Fitting a nanobody to a HicB family antitoxin

A tyrosine on a beta strand stood out in the binding site of this target, a type II toxin-antitoxin system HicB family antitoxin from candidate phyla bacteria. Around it lay a tryptophan, a proline-containing loop and a helical face. The binder was a 126-residue nanobody. Nothing here was measured: every structure and every effect on binding was predicted.

Target sequence: MTLRTQQFIEKMLGQAEYKLDDSIGEWIGWVDGFPGVYAQGEDVETVRQQLAEVLEEYLFLSFQKKQEVPGFELKILHHAEAN

Starting nanobody: QVQLVESGGGLVQAGDSLRLSCAASGRTSSNYAMGWFRQALGKEREFVAVIYVRIDRTYYTDSVKGRFTISRDNAKNTVYLQMNSLKPEDTAVYYCARLGPHWFPGGDPDSPYTYWGQGTQVTVSS

Computed backbone of the complex, before any changes:
């Protein structure tokens, strides 16, 4: 994982939102504006770690498919093949 | 452990509306995301819409934005897909899915944690 992707993930994790869902007794975490970056767990630290893993998976697949990543400048992704 | 039953498919004309339902039963306490996929004849299954049930966040594939709405009835463990302004290219078998952890729109839905319904046919004639 590149330094830029690590820095992006840390920035997105800093924007994560959390709530306790009383109906299941677990914490819910997500990054708004980032489809599918969502996790559940017994405490906030656990959820934050899971969000980091989901973000890594999201970036990995986006790079393979050359798809846009919200909030990440895509010139780098679009030029990785040639330049 | 989770069973999904779709309903509401049928034959309609272009411009019509249709509402699909997906009733979930079994142990649904760990549901992360419920969604709709579709597969047209001779094509790969594609993502249509998803709702993250505990935060009420929804996402759509581009071709259905503004026409389709996914929603949930919290009391009934039921997810709906309201399909407006239907077009012939919307013709497909529509599958309800309960998606496992770490899935996201554009990702591969096939995993040990994903449960699928049997599908319902939607046919839109011109």
């Amino acid at each position: 994982m590149t330094l830029r992707t690590q820095q992006f993930i840390e920035k997105m994790l800093g924007q994560a939102e959390y709530k306790l869902d009383d109906s299941i007794g677990e914490w819910i975490g997500w990054v708004d504006g980032f489809p599918g970056v969502y996790a559940q767990g017994e405490d906030v630290e656990t959820v934050r770690q899971q969000l980091a893993e989901v973000l890594e998976e999201y970036l990995f697949l986006s790079f393979q498919k050359k798809q846009e990543v919200p909030g990440f400048e895509l010139k780098i992704l679009h030029h990785a093949e040639a330049n | 452990q989770v069973q999904l039953v779709e309903s509401g498919g049928g034959l309609v004309q272009a411009g019509d509306s249709l509402r699909l339902s997906c009733a979930a039963s079994g142990r649904t306490s760990s549901n992360y995301a419920m969604g709709w996929f579709r597969q047209a004849l001779g094509k790969e299954r594609e993502f249509v819409a998803v709702i993250y049930v505990r935060i009420d966040r929804t996402y759509y594939t581009d071709s259905v934005k503004g026409r389709f709405t996914i929603s949930r009835d919290n009391a009934k463990n039921t997810v709906y897909l309201q399909m407006n302004s239907l077009k012939p290219e919307d013709t497909a078998v529509y599958y309800c899915a309960r998606l496992g952890p770490h899935w996201f729109p554009g990702g591969d839905p096939d995993s040990p944690y994903t449960y699928w319904g049997q599908g319902t046919q939607v046919t839109v004639s011109s």

Residues were numbered sequentially along each chain, not by an antibody scheme. At the start, that tyrosine, target Tyr38, met binder Tyr32 from CDR1 and Tyr52 and Ile55 from CDR2. Binder Arg54 and Arg57 formed salt bridges with target Asp21 and Asp32, respectively, and binder Tyr59 rested on target Pro35. From CDR3, binder His102 and Phe104 reached the helical face. Each trial made replacements in the parent, meaning the best binder so far.

Trial 1. With lysine in place of Phe104, the binder was predicted to hold the target more loosely than the parent did. The CDR3 ring had lain against target Gly36, Glu57, Tyr58 and Leu61, whereas the variant could not be placed reliably. Lysine was probably a poor substitute on this largely nonpolar patch.

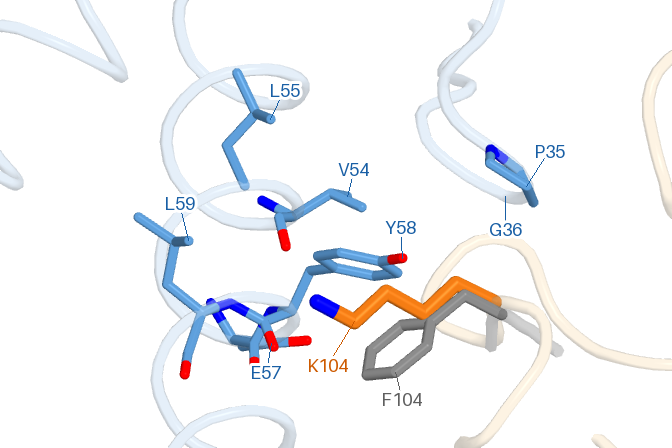
Lysine (orange) in place of binder Phe104 (gray), laid onto the parent's pose, with target residues in blue, including Gly36, Glu57 and Tyr58. Throughout, dashed lines are the polar contacts of just the one model drawn; some don't hold up in repeat predictions, and the text doesn't count them.

Trial 2. With glycine in place of Tyr32 and alanine in place of Arg54, the predicted hold loosened. Binder Tyr32 had touched target Tyr38 and Gln40, while Arg54 had made polar bonds to target Lys19, Asp21 and Ser23. No dependable pose emerged. Stripping away side chains plausibly cost contact, but neither replacement was tested alone.

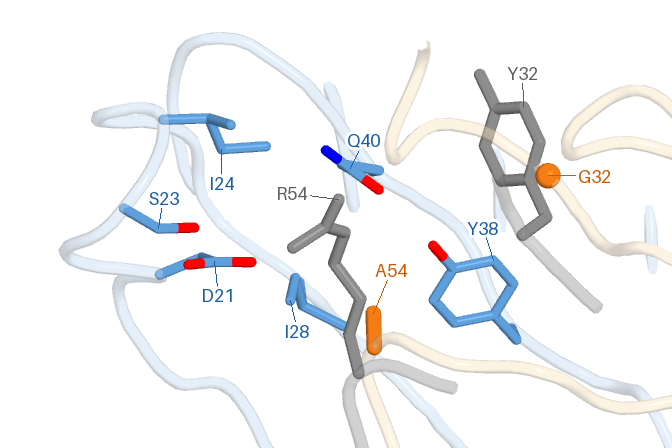
Glycine in place of binder Tyr32 and alanine in place of Arg54, near target Asp21, Ser23, Tyr38 and Gln40.

Trial 3. The variant with isoleucine in place of Tyr59 was expected to bind on par with the parent. Isoleucine kept the contact with target Pro35, apparently enough in this setting. Elsewhere, binder His102 gained a hydrogen bond to target Glu53, while binder Arg54 lost its bond to target Lys19 and binder Pro105 left target Pro35. The parent was retained.

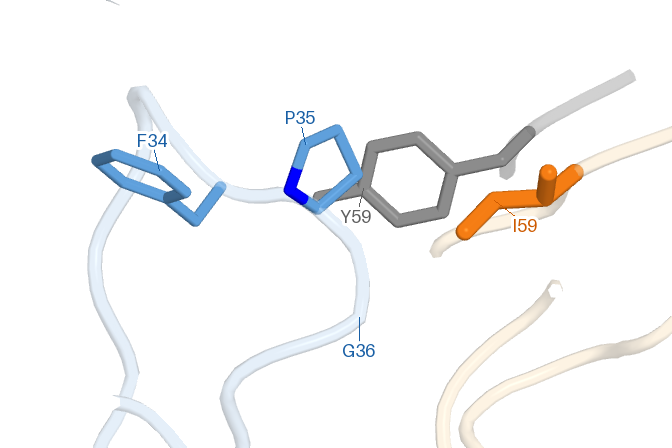
Isoleucine in place of binder Tyr59, beside target Phe34, Pro35 and Gly36.

Trial 4. A binder with lysine in place of Tyr52, lysine in place of Arg54 and tryptophan in place of Tyr59 was a far weaker predicted hit than the parent. Its position on the target was uncertain. Losing the Tyr52 ring, which had covered target Gly36 and Tyr38, may have mattered, though either accompanying CDR2 replacement could have contributed.

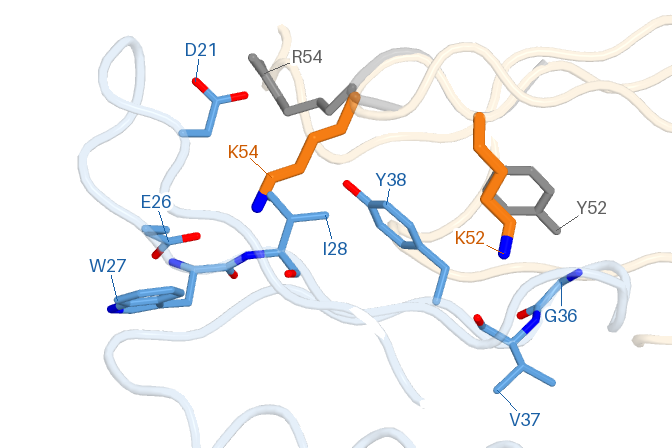
Lysines in place of binder Tyr52 and Arg54, laid onto the parent's pose near target Asp21, Ile28 and Tyr38.

Trial 5. For the variant with histidine in place of Arg57 and arginine in place of Phe104, computed binding strength stayed about the same. In a shifted pose, binder position 57 traded its salt bridge to target Asp32 for contact with target Trp30, and binder Arg104 only grazed target Tyr58 and Leu61. The thinner contacts did not explain this tolerance, and neither replacement was kept.

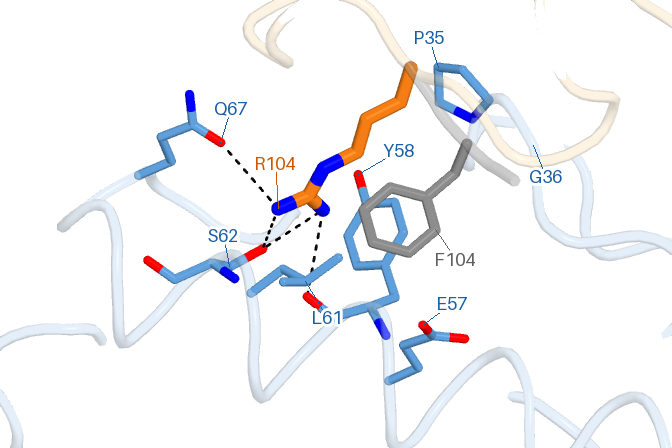
Arginine in place of binder Phe104, near target Pro35, Tyr58 and Leu61.

Trial 6. Histidine in place of Asn31, arginine in place of Tyr52 and tyrosine in place of Phe104 sent predicted binding far below the parent's. Binder Asn31 had merely brushed target Gln40, while the two rings had lain against the target's strand, loop and helix. That made the ring replacements likelier causes, but there was no trustworthy pose to inspect.

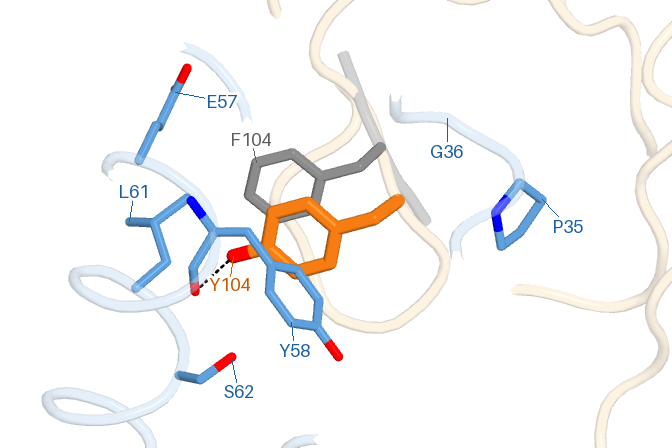
Tyrosine in place of binder Phe104, near target Glu57, Tyr58 and Leu61.

Trial 7. After leucine was put in place of Arg54 and phenylalanine in place of Tyr59, the binder was predicted to hold on more tightly than the parent. The pose shifted: Leu54 settled against target Ile28, Tyr38 and Gln40, giving up arginine's polar bonds, and Phe59 reached beyond target Pro35 to Gly33 and Phe34. Binder Asn31 gained a hydrogen bond to target Tyr38, while binder Gly106 lost its bond to target Lys65. Better nonpolar fit seemingly outweighed the losses, and the pair went forward together in the new parent.

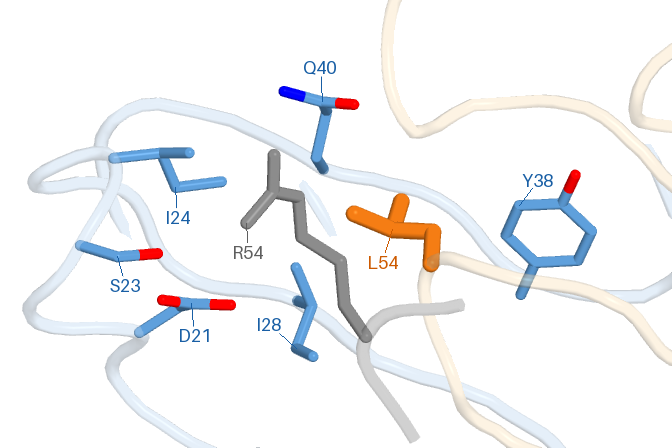
Leucine in place of binder Arg54, near target Asp21, Ile28, Tyr38 and Gln40.

Trial 8. With aspartate in place of Ile55 and valine in place of Phe59, the modelled hold loosened sharply. Binder Ile55 had touched target Tyr38, and Phe59 had spanned the target loop from Gly33 to Pro35. The variant had no reliable pose. A charge at a nonpolar contact, a shorter reach to the loop, or both could have been responsible.

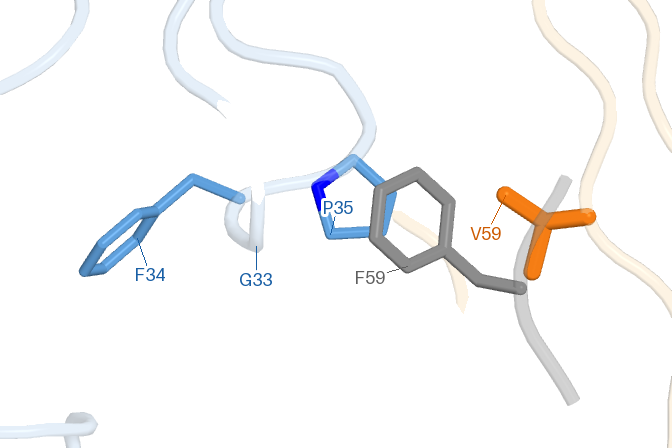
Valine in place of binder Phe59 in the double variant, beside target Gly33, Phe34 and Pro35.

Trial 9. The variant with only valine in place of Phe59 was expected to bind far more weakly than the parent. It too could not be placed with confidence, presumably because small, branched valine could not cover target Gly33 to Pro35 as the ring had. Valine alone thus sufficed for a large loss, leaving the effect of binder Asp55 unknown.

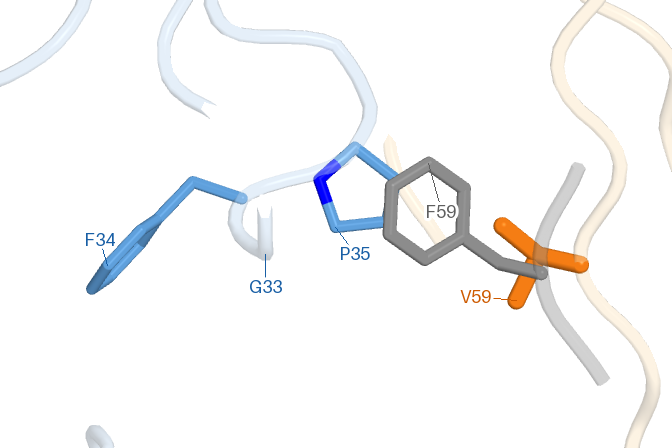
Valine alone in place of binder Phe59, beside target Gly33, Phe34 and Pro35.

Trial 10. A binder with alanine in place of Tyr32, isoleucine in place of Tyr52 and tyrosine in place of Leu54 was a weaker predicted hit. In a shifted pose, Ile52 still met target Tyr38 but lacked tyrosine's contact with target Pro35 and hydrogen bond to the Gly36 backbone. Binder Tyr54 lay against target Ile24 and Ile28, leaving Tyr38 and Gln40. New backbone hydrogen bonds, from binder Ala32 to target Gln40 and binder Gly100 to target Tyr38, evidently did not compensate.

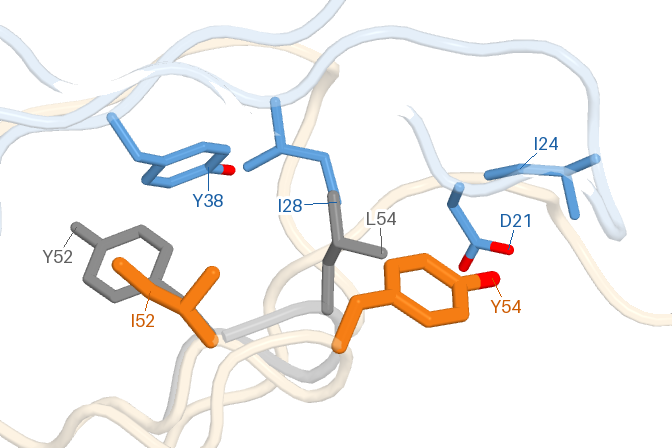
Isoleucine in place of binder Tyr52 and tyrosine in place of Leu54, with the parent laid onto the new pose, near target Ile24, Ile28 and Tyr38.

Trial 11. For the variant with leucine in place of Gly107, computed binding strength grew. Glycine had only skimmed target Lys65, whereas leucine rested against both Leu61 and Lys65 on the target helix. This isolated replacement probably added nonpolar contact, since even lysine offers a hydrocarbon stalk beneath its charge. The variant became the parent.

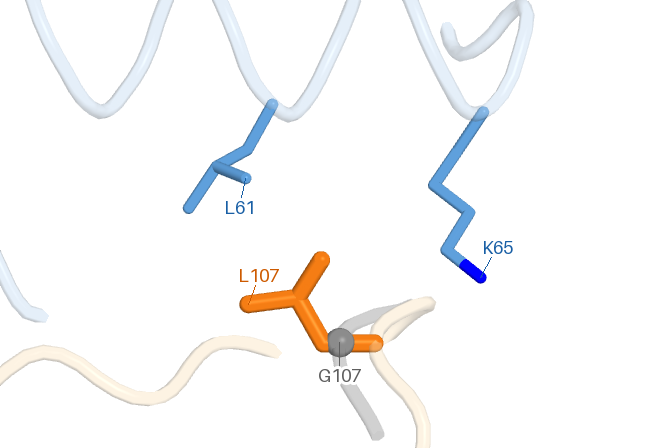
Leucine in place of binder Gly107, beside target Leu61 and Lys65.

Trial 12. Tryptophan in place of Tyr32, phenylalanine in place of Tyr52 and tyrosine in place of Phe104 brought predicted binding down steeply. No convincing pose was found. Binder Phe52 lacked the hydroxyl that likely bonded to target Gly36, while binder Tyr104 added one where phenylalanine had met target Pro35, Tyr58 and Leu61. Either change, or the bulkier tryptophan, might have been the cause.

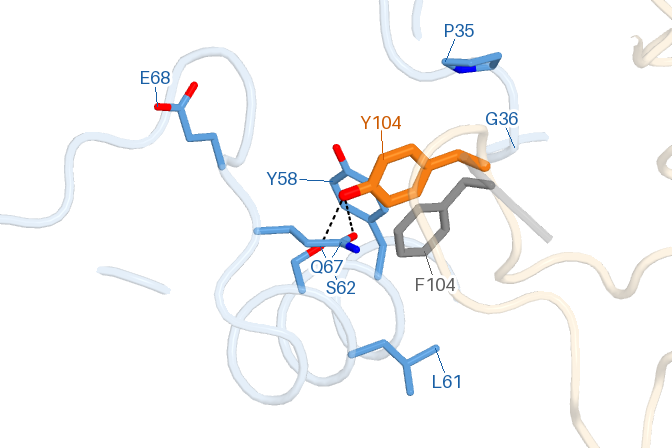
Tyrosine in place of binder Phe104, near target Pro35, Tyr58, Leu61 and Gln67.

Trial 13. The variant with isoleucine in place of Phe59 and leucine in place of Trp103 was expected to bind far more weakly than the parent. Its pose was unresolved. Binder Trp103 had scarcely reached target Pro35 and Gly36, so suspicion fell on losing the Phe59 ring from that loop. Yet isoleucine had been tolerated there in the starting design, and Trp103 might have supported the shape of CDR3.

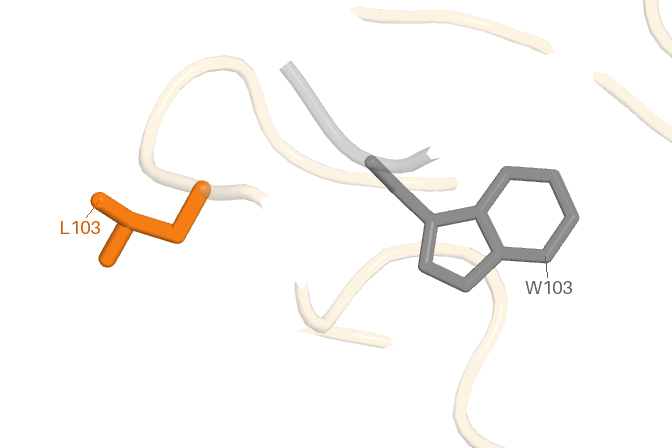
Leucine in place of binder Trp103, laid onto the parent's pose, with no target residue close enough to be drawn.

Trial 14. With arginine in place of Ile55, the predicted hold loosened greatly. Isoleucine had nestled against target Trp30 and Tyr38, and the variant could not be positioned reliably. Although arginine can stack on aromatic rings, its length and charge seemed ill suited to this spot.

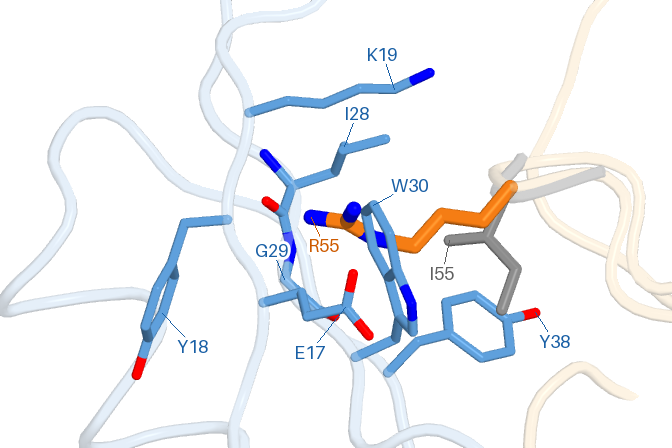
Arginine in place of binder Ile55, laid onto the parent's pose near target Lys19, Trp30 and Tyr38.

Trial 15. The variant with phenylalanine in place of Leu54, asparagine in place of Phe59 and arginine in place of Pro105 was predicted to show far weaker binding. The replacements struck contacts with the target's strands and loop at once, including those of binder Pro105 with target Pro35 and, by a backbone hydrogen bond, Gln67. No firm pose emerged, and their effects could not be separated.

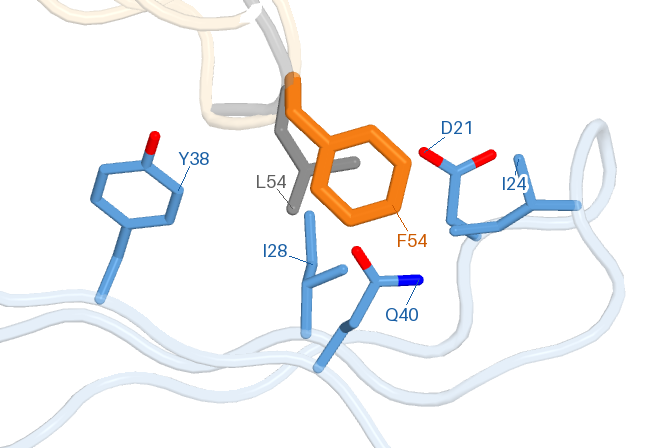
Phenylalanine in place of binder Leu54, laid onto the parent's pose near target Ile28, Tyr38 and Gln40.

Trial 16. A binder with histidine in place of Tyr52, leucine in place of Arg57 and arginine in place of Pro101 was a far weaker predicted hit. It adopted a different pose, with His52 leaving target Pro35 and Gly36 and bonding to Gln40. Binder Leu57 still touched target Trp30, and binder Arg101 formed a salt bridge with target Glu26. These attractive new bonds apparently could not make up for the old arrangement.

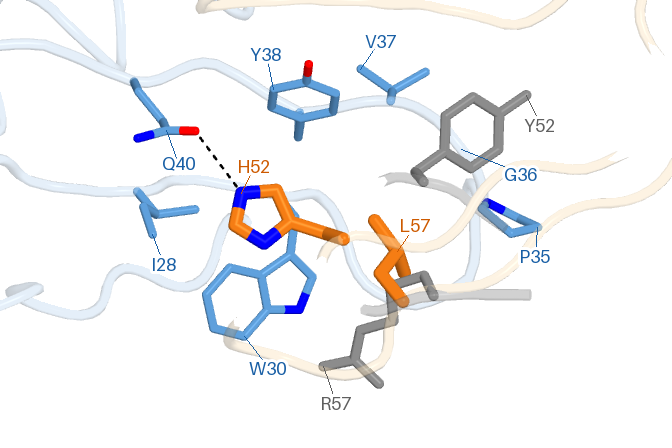
Histidine in place of binder Tyr52 and leucine in place of Arg57, near target Trp30, Tyr38 and Gln40.

Trial 17. For the variant with serine in place of Arg57, arginine in place of Phe104 and glycine in place of Leu107, computed binding strength shrank drastically. The old side chains had covered target Trp30, Pro35, Tyr58, Leu61 and Lys65, and no credible pose remained. Undoing the gain from Leu107 probably contributed, while the other replacements' shares were unknown.

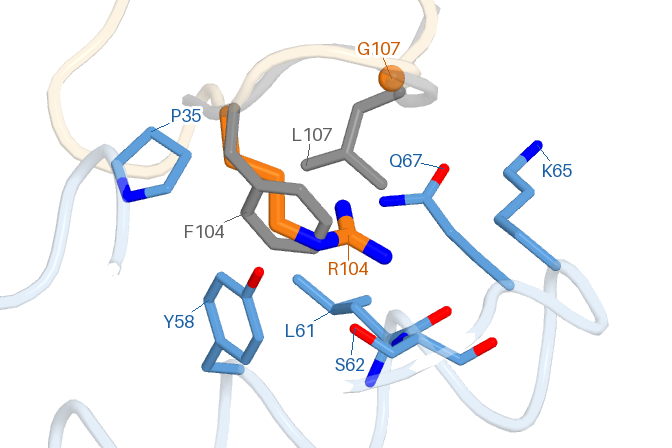
Arginine in place of binder Phe104 and glycine in place of Leu107, laid onto the parent's pose near target Tyr58, Leu61 and Lys65.

Trial 18. Tyrosine in place of Ile55, lysine in place of Arg57 and serine in place of Tyr113 raised predicted binding above the parent's. Binder Tyr55 kept the contacts with target Trp30 and Tyr38 and added a hydrogen bond to the target's Gly36 backbone. Lys57 met target Trp30 as arginine had, and binder position 113 made no lasting contact before or after. The new bond was a plausible but unisolated cause, and all three replacements were kept.

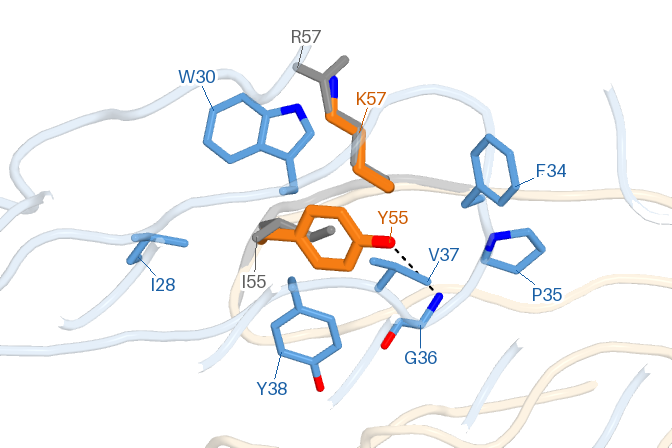
Tyrosine in place of binder Ile55 and lysine in place of Arg57, near target Trp30, Gly36 and Tyr38.

This last variant was the best overall, carrying Leu54, Tyr55, Lys57, Phe59, Leu107 and Ser113. Its interface was modelled with confidence, and its predicted binding far exceeded that of the start.

Final nanobody: QVQLVESGGGLVQAGDSLRLSCAASGRTSSNYAMGWFRQALGKEREFVAVIYVLYDKTFYTDSVKGRFTISRDNAKNTVYLQMNSLKPEDTAVYYCARLGPHWFPGLDPDSPSTYWGQGTQVTVSS

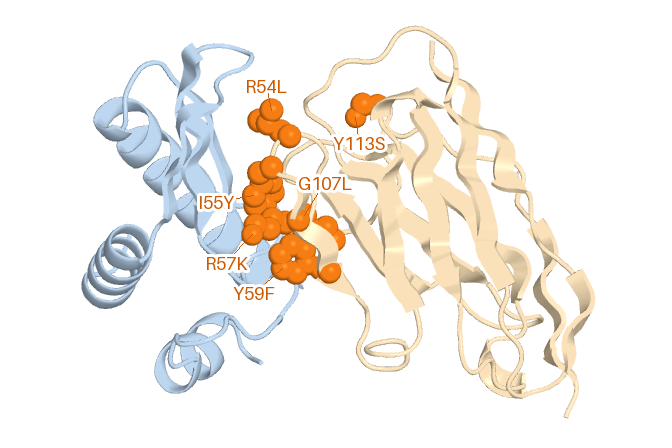
The whole final complex, with the target pale blue, the binder pale orange and side chains that differ from the start as orange spheres.

The predictions favored a largely nonpolar and aromatic binder surface, supported by hydrogen bonds to target Tyr38 and the Gly36 backbone. In CDR2, that meant tyrosine at 52 over target Pro35, Gly36 and Tyr38, leucine at 54 by target Ile28, an uncharged side chain such as tyrosine at 55 against target Trp30, and phenylalanine at 59 along the target loop. In CDR3, it meant phenylalanine at 104 and leucine at 107 against the helical face around target Leu61, with binder Pro101, His102 and Pro105 retained.

The clearest things to avoid, each predicted to weaken binding on its own, were arginine at binder position 55, valine at 59 and lysine at 104, although arginine at 104 was tolerated in one pairing. Every variant lacking binder Tyr52 also fared worse, always alongside other replacements. The starting salt bridges appeared dispensable, as the most favored design kept neither.